# Reading a minibinder's interface with BRD56_01630

Target, the DNA-binding protein BRD56_01630 (possibly one domain of it): MDEDADLDELRERKRRQLEKKAQQEEAEQARQEQADMQKKAILRKVLDSDARERLERIRMARPDKADRIEKQLIQLAASGRIQQKITDEQLKEILAKSQSGSRDINIERR

Starting minibinder, 76 residues: SIKDAIRAAIAILLQILQILFNLIQETNKKIKKLKNKKKKSKKDKKEIKRLEKILKILKAINKIVKKITMKLLDAH

The site runs along a mostly helical stretch of the target. One end is polar, with target K20, Q23 and E26. The middle offers nonpolar surface at target A27, A30, M37 and A41, and the other end is rich in positive charge, with target K40, R44, K45, R52 and the loop residue K85. The binder meets it with two helices and a short C-terminal tail.

All structures and binding outcomes here are a computer model's predictions, not measurements. Each variant makes one mutation in the binder and is compared with the running best, which begins as the starting design.

## Along helix 1

Q: Binder Q18, midway along helix 1, only brushes target Q34. Does Q18S improve predicted binding?

A: No, predicted binding is on a par, and Q18 stays. Serine also brushes target Q34, while binder K32 now rests against target K20. Exchanging polar side chains at so light a contact seems to matter little.

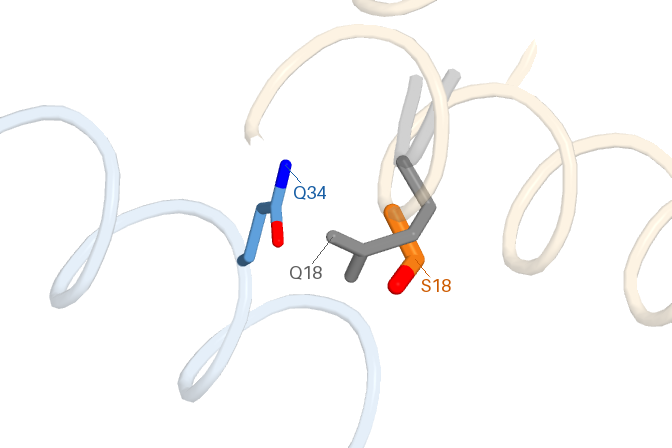
Q18S beside target Q34, with the old side chain in gray, the new one in orange and the target in blue. Only one of the repeated predictions is pictured each time, with dashes for its possible hydrogen bonds; only those that persist from model to model count as bonds in the text.

Q: Binder N28, farther along helix 1, lies against target Q23. Does predicted binding go down after N28L?

A: Yes, it is predicted to fall sharply, so N28 stays. The variant has no reliable placement on the target. Leucine is similar in size to asparagine but lacks its amide, which suggests that this spot prefers a polar partner.

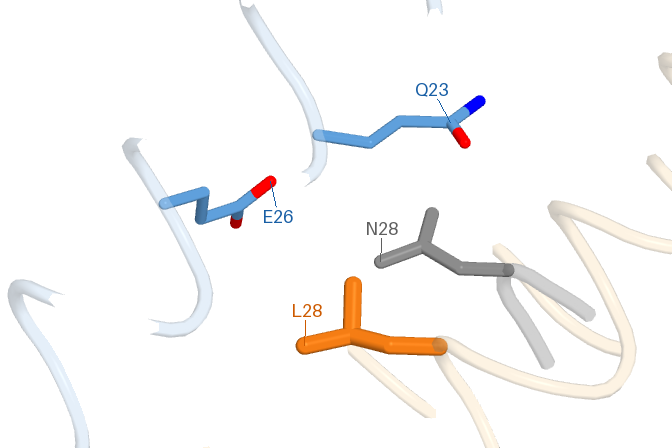
N28L with target Q23 and E26.

Q: Binder I6, near the start of helix 1, makes no lasting contact with the target. Is computed binding up, down or flat after I6W?

A: Far down in the prediction, and I6 is retained. The model finds no convincing bound arrangement. No lost contact at this position explains that, though the bulky indole might disturb how the helices sit.

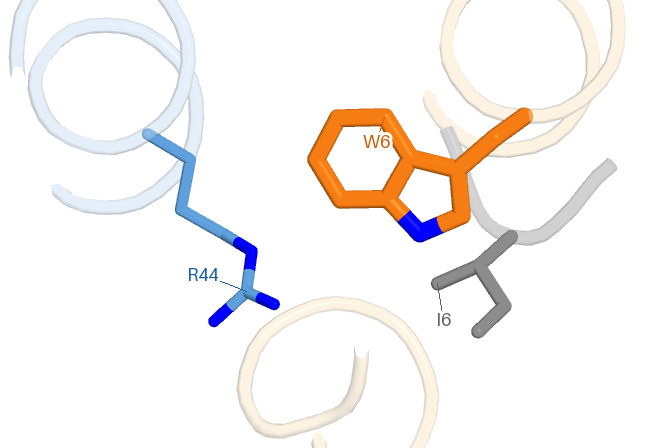
I6W near target R44.

Q: Binder K3, in the first turn of helix 1, also has no consistent target partner. Is K3S favorable or unfavorable for predicted binding?

A: Favorable, by the model's account, and K3S enters the running best. Serine makes no steady contact here either, so contacts do not explain the gain. Removing a positive charge may ease the approach to the target's basic end.

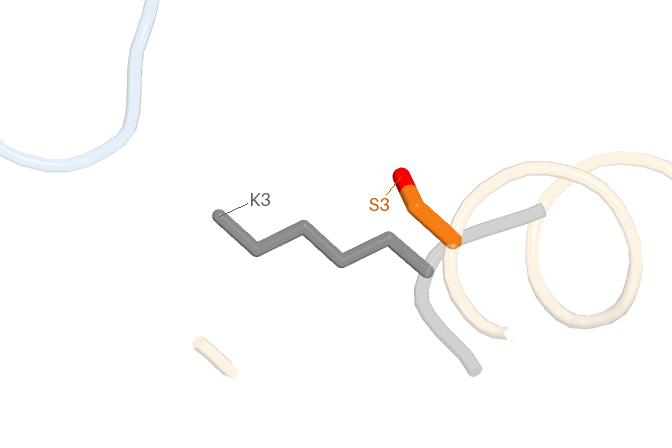
K3S, with no target residue close enough to be drawn.

## The end of helix 2 and the face of helix 1

Q: Binder L73, at the end of helix 2, nestles against target M37, K40 and A41 and has a backbone hydrogen bond with target R44. What does L73R do to the modelled strength of the complex?

A: It greatly weakens the modelled complex, and L73 stays. The variant cannot be placed with confidence. Arginine probably spoils the nonpolar packing while bringing positive charge close to target K40 and R44.

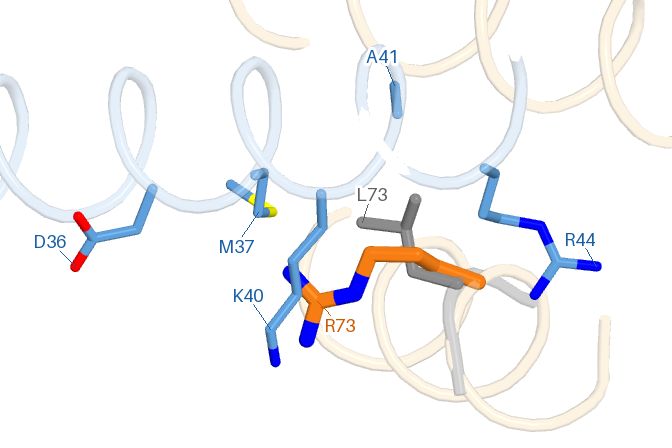
L73R laid onto the earlier design's pose, with target D36, M37, K40, A41 and R44.

Q: Binder Q25, on helix 1, grazes target Q23 and A27. What is the predicted consequence of Q25Y for binding?

A: Decline, and a large one in the model, so Q25 is kept. No dependable pose emerges. A light contact need not mean spare room, and a rigid aromatic ring may not fit where flexible glutamine does.

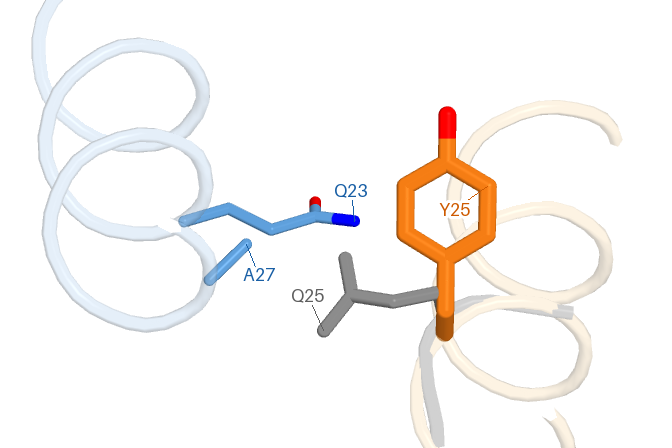
Q25Y with target Q23 and A27.

Q: Binder N28 sits against target Q23. Does N28T improve predicted binding over the running best?

A: No, predicted binding declines, and N28 stays. Threonine only just reaches target Q23. It is polar but shorter and branched, so together with N28L this suggests that the position needs both the reach and the polarity of asparagine.

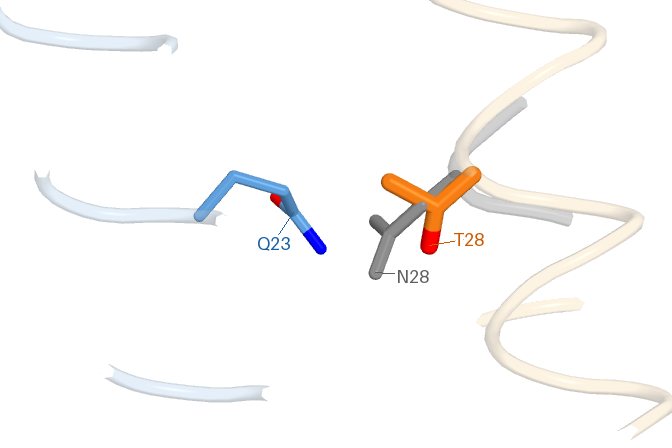
N28T beside target Q23.

Q: Binder L73 covers the patch formed by target M37, K40 and A41. Does modelled binding drop with L73N?

A: Yes, modelled binding drops steeply, and the mutation is set aside. The binder's position becomes uncertain. Asparagine carries no charge, so repulsion alone cannot explain the results at this position, and lost hydrophobic packing is the likelier common cause.

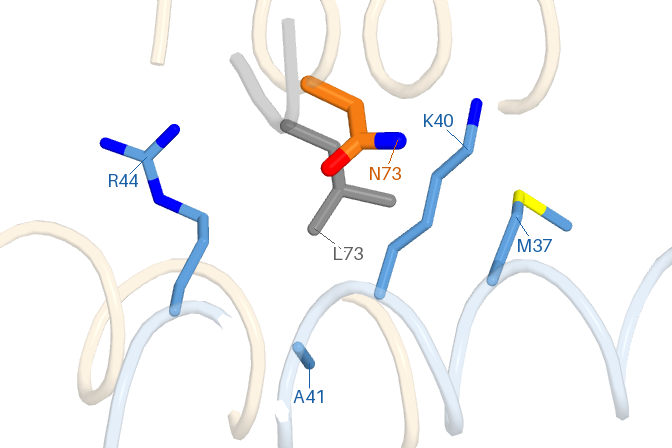
L73N laid onto the earlier design's pose, with target M37, K40, A41 and R44.

Q: Binder I10, on helix 1, lightly touches target A41 and R44. Up, down or flat: where does predicted binding go after I10W?

A: Down by a wide margin in the prediction, so I10 stays. The model settles on no trustworthy complex. Tryptophan may be too large to let the binder and target helices lie close together.

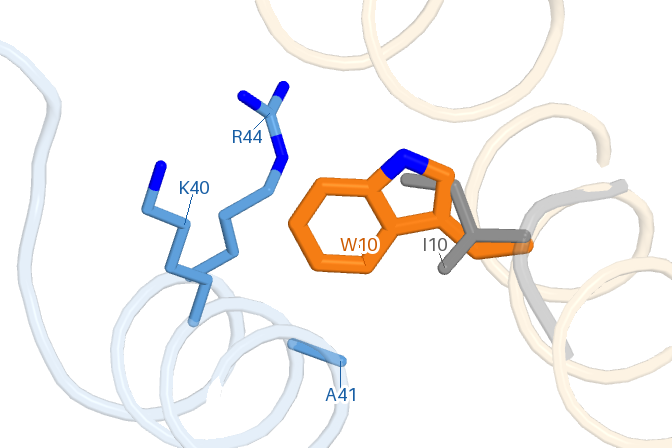
I10W laid onto the earlier design's pose, with target K40, A41 and R44.

## The tail, helix 2 and the far end of helix 1

Q: Binder H76, the last residue of the tail, makes glancing contact with target R44, R52 and E53. Is H76P expected to be favorable or unfavorable for binding?

A: Favorable in the model, and H76P joins K3S in the running best. Binder P76 has a backbone hydrogen bond with target R44, and binder A75 gains one with target R52. Proline restricts backbone motion, which may hold the tail's carbonyl oxygens toward these arginines.

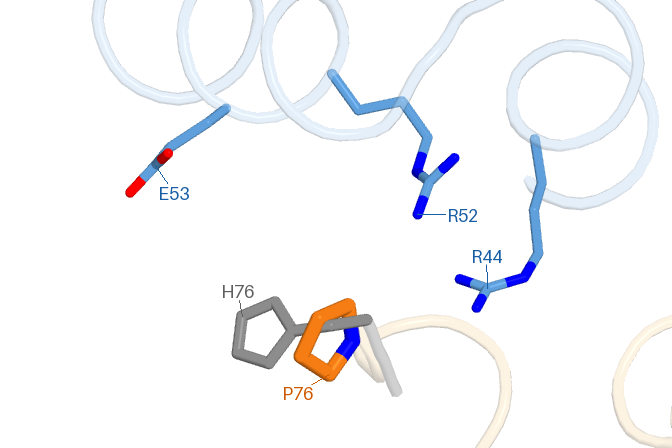
H76P with target R44, R52 and E53.

Q: Binder K66, on helix 2, forms a salt bridge with target E33 and leans on target M37. How does K66Y affect the predicted strength of the complex?

A: The complex is predicted to be much weaker, and K66 stays. No reliable pose is found. Lysine appears to do two jobs, pairing its charge with the glutamate and laying its carbon chain on the methionine, and tyrosine cannot supply that charge.

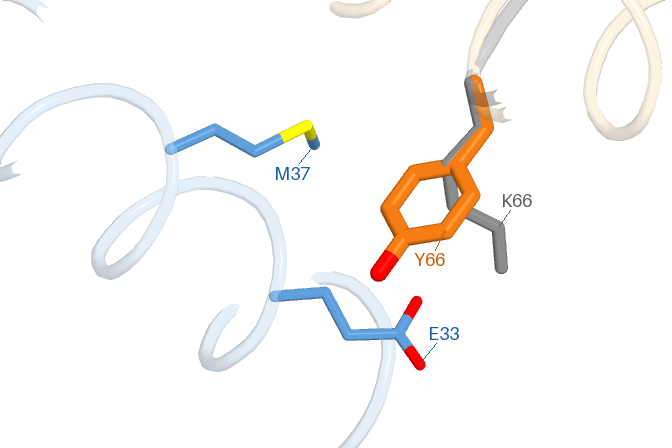
K66Y laid onto the earlier design's pose, with target E33 and M37.

Q: Binder N36, at the far end of helix 1, just reaches target R16. What change in computed binding follows N36D?

A: None of note in the computation, so N36 stays. Aspartate does form a salt bridge with target R16. At the edge of the site, such a pair may gain little over interacting with water.

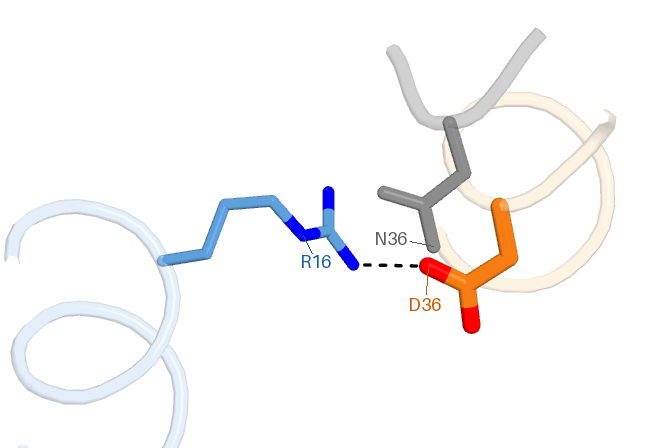
N36D beside target R16.

Q: Binder L73 fits against target M37, K40 and A41. Does the aromatic replacement L73Y improve predicted binding?

A: No, predicted binding declines heavily, and leucine is kept. Again there is no credible placement. With arginine, asparagine and tyrosine all faring poorly, the patch seems to need leucine's size and shape as well as its nonpolar character.

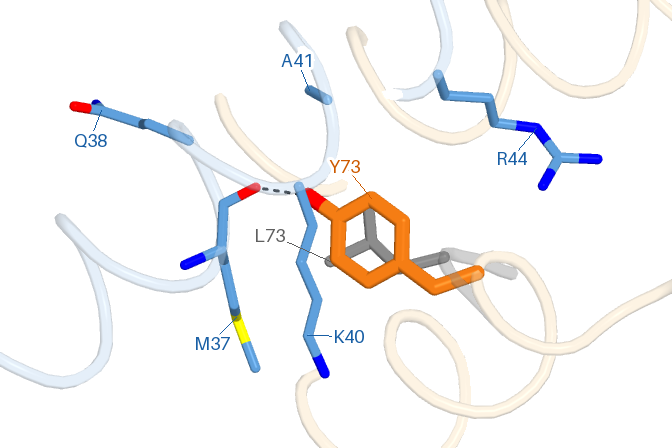
L73Y with target M37, Q38, K40, A41 and R44.

## Facing the target's arginines and lysines

Q: Binder R7, early in helix 1, holds its positive charge close to that of target K85. Does predicted binding go down after R7D?

A: No, it is predicted to go up, and R7D joins K3S and H76P in the running best. Aspartate forms a salt bridge with target R44, and binder I10 now presses against that arginine, while binder L73 and P76 lose their backbone hydrogen bonds with it. Turning repulsion into attraction probably outweighs those losses.

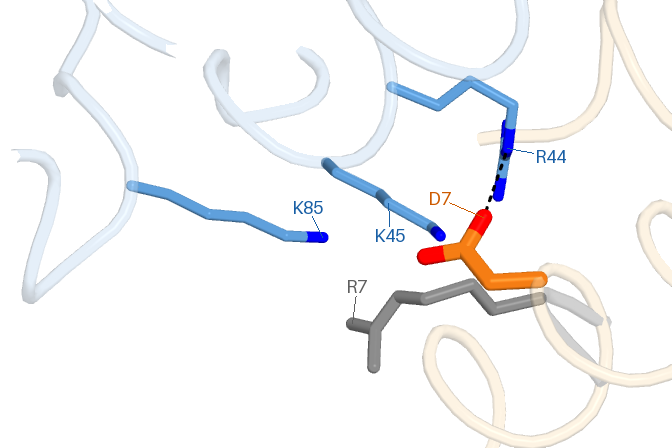
R7D with target R44, K45 and K85.

Q: Binder I10 now rests on target R44. Is modelled binding up, down or flat after I10M?

A: Down in the model, and I10 stays. Methionine only skims target R44. Binder D7 loses its salt bridge with that arginine and binder A75 its backbone hydrogen bond with target R52, although binder L73 regains its bond with target R44. Compact, branched isoleucine may position the arginine better than flexible methionine does.

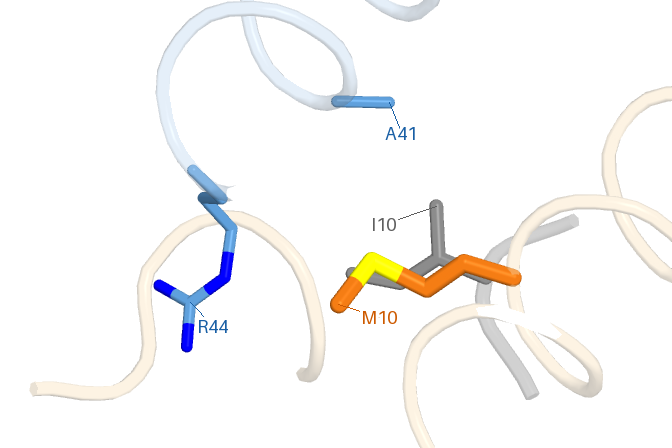
I10M with target A41 and R44.

Q: Binder N36 still makes only slight contact with target R16. With R7D in place, is N36D favorable or unfavorable for predicted binding?

A: Neither; the prediction looks neutral, and the running best is unchanged. The salt bridge with target R16 forms again, and binder D7 also settles against target K45. As before, this peripheral charge pair seems to add little.

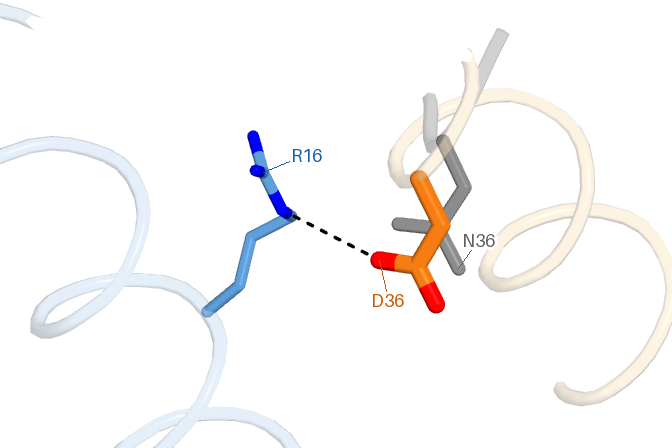
N36D next to target R16.

Q: Binder D74, closing helix 2, has a salt bridge with target K40. What does D74W do to the computed strength of the complex?

A: Nothing notable in the prediction, so D74 stays. Tryptophan lies against target K40 and E56, binder D7 meets target K45, and binder L72 and L73 gain backbone hydrogen bonds with target R44. These contacts may roughly repay the lost salt bridge.

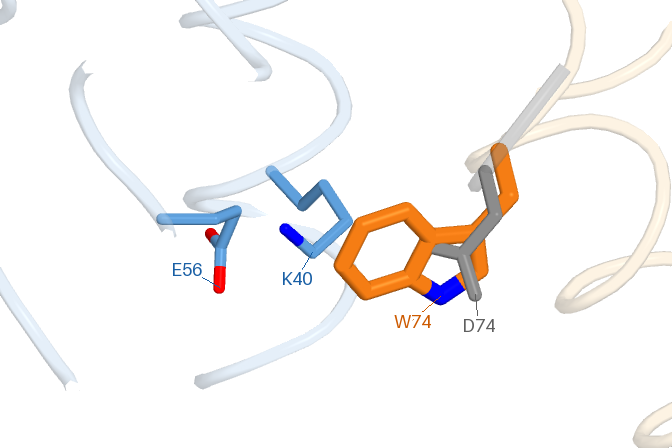
D74W with target K40 and E56.

Q: In the running best, binder S3 now has a hydrogen bond with target K85. What effect is S3M expected to have on binding?

A: None to speak of is predicted, and S3 stays. Methionine grazes target R44 and K85, and binder L73 regains its backbone hydrogen bond with target R44. Since both uncharged residues fare alike, the benefit of K3S probably comes from removing lysine.

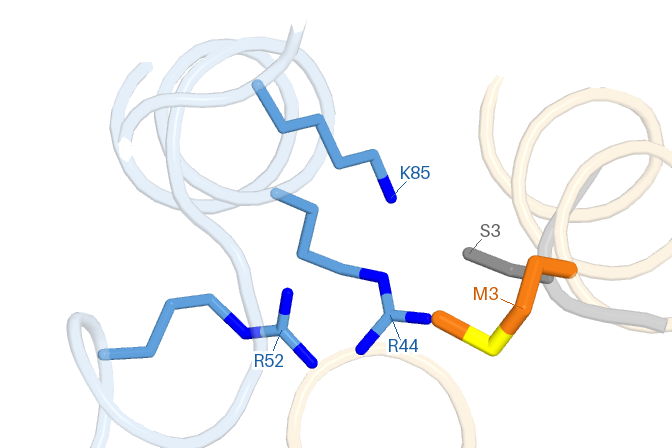
S3M with target R44, R52 and K85.

Q: Binder I10 lies against target R44, the partner of binder D7. Does I10Y improve predicted binding?

A: No, predicted binding is far poorer, and I10 stays. Tyrosine both leans on target R44 and hydrogen bonds to it, binder L73 regains its backbone bond there, and binder K32 is no longer near the like charge of target K20. However, binder D7 loses its salt bridge with target R44, and binder A75 its backbone bond with target R52. As with methionine and tryptophan, a longer side chain probably upsets the arrangement around target R44.

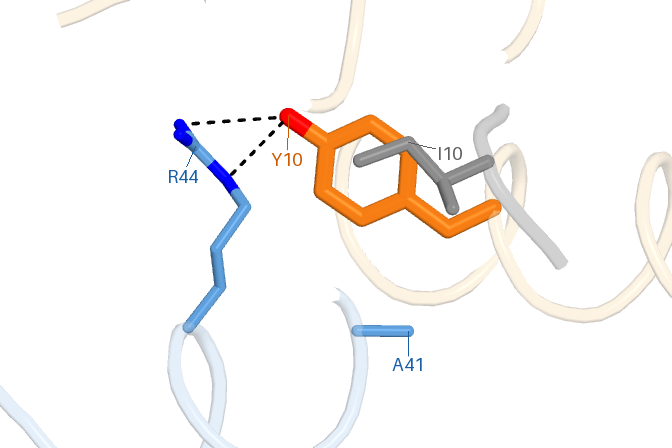
I10Y with target A41 and R44.

## The whole interface

The overall best design carries K3S, R7D and H76P. It is predicted to bind far better than the start, and its interface is modelled with confidence.

Its sequence: SISDAIDAAIAILLQILQILFNLIQETNKKIKKLKNKKKKSKKDKKEIKRLEKILKILKAINKIVKKITMKLLDAP

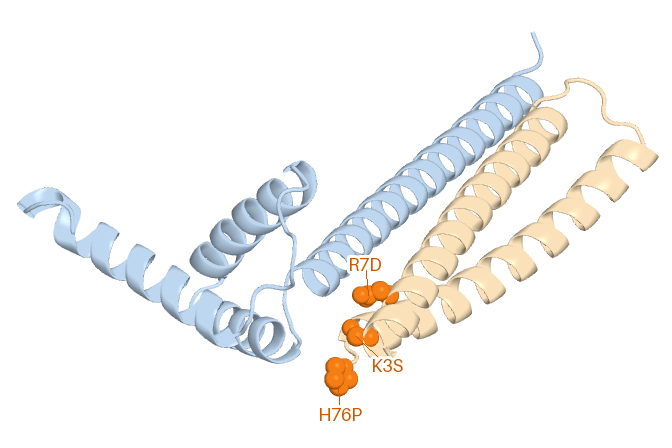
The final complex, with the target in pale blue, the binder in pale orange and the side chains changed by K3S, R7D and H76P as orange spheres.

In the middle of the site, the predictions favor closely fitted packing. Binder L14, L17, T69 and L73 gather around target M37, and binder F21 covers target A27, A30 and R31. Of these only L73 is varied, and leucine is strongly preferred to the charged, polar and aromatic alternatives. Alongside, the predictions favor lysine at binder position 66 for target E33, asparagine at 28 for target Q23, and glutamine over tyrosine at 25. Binder K59 pairs with target E26 but is untested.

At the target's basic end, the predictions favor an uncharged residue at binder position 3, aspartate at 7 and compact isoleucine at 10 to engage target R44, and proline at 76, beside the backbone hydrogen bonds of binder A75 with target R44 and R52. Binder positions 18, 36 and 74 tolerate the mutations tried without gaining from them. The predictions argue against positive charge facing this end, against aromatic bulk at binder positions 6, 10, 25, 66 and 73, and against new contacts that cost the salt bridge with target R44.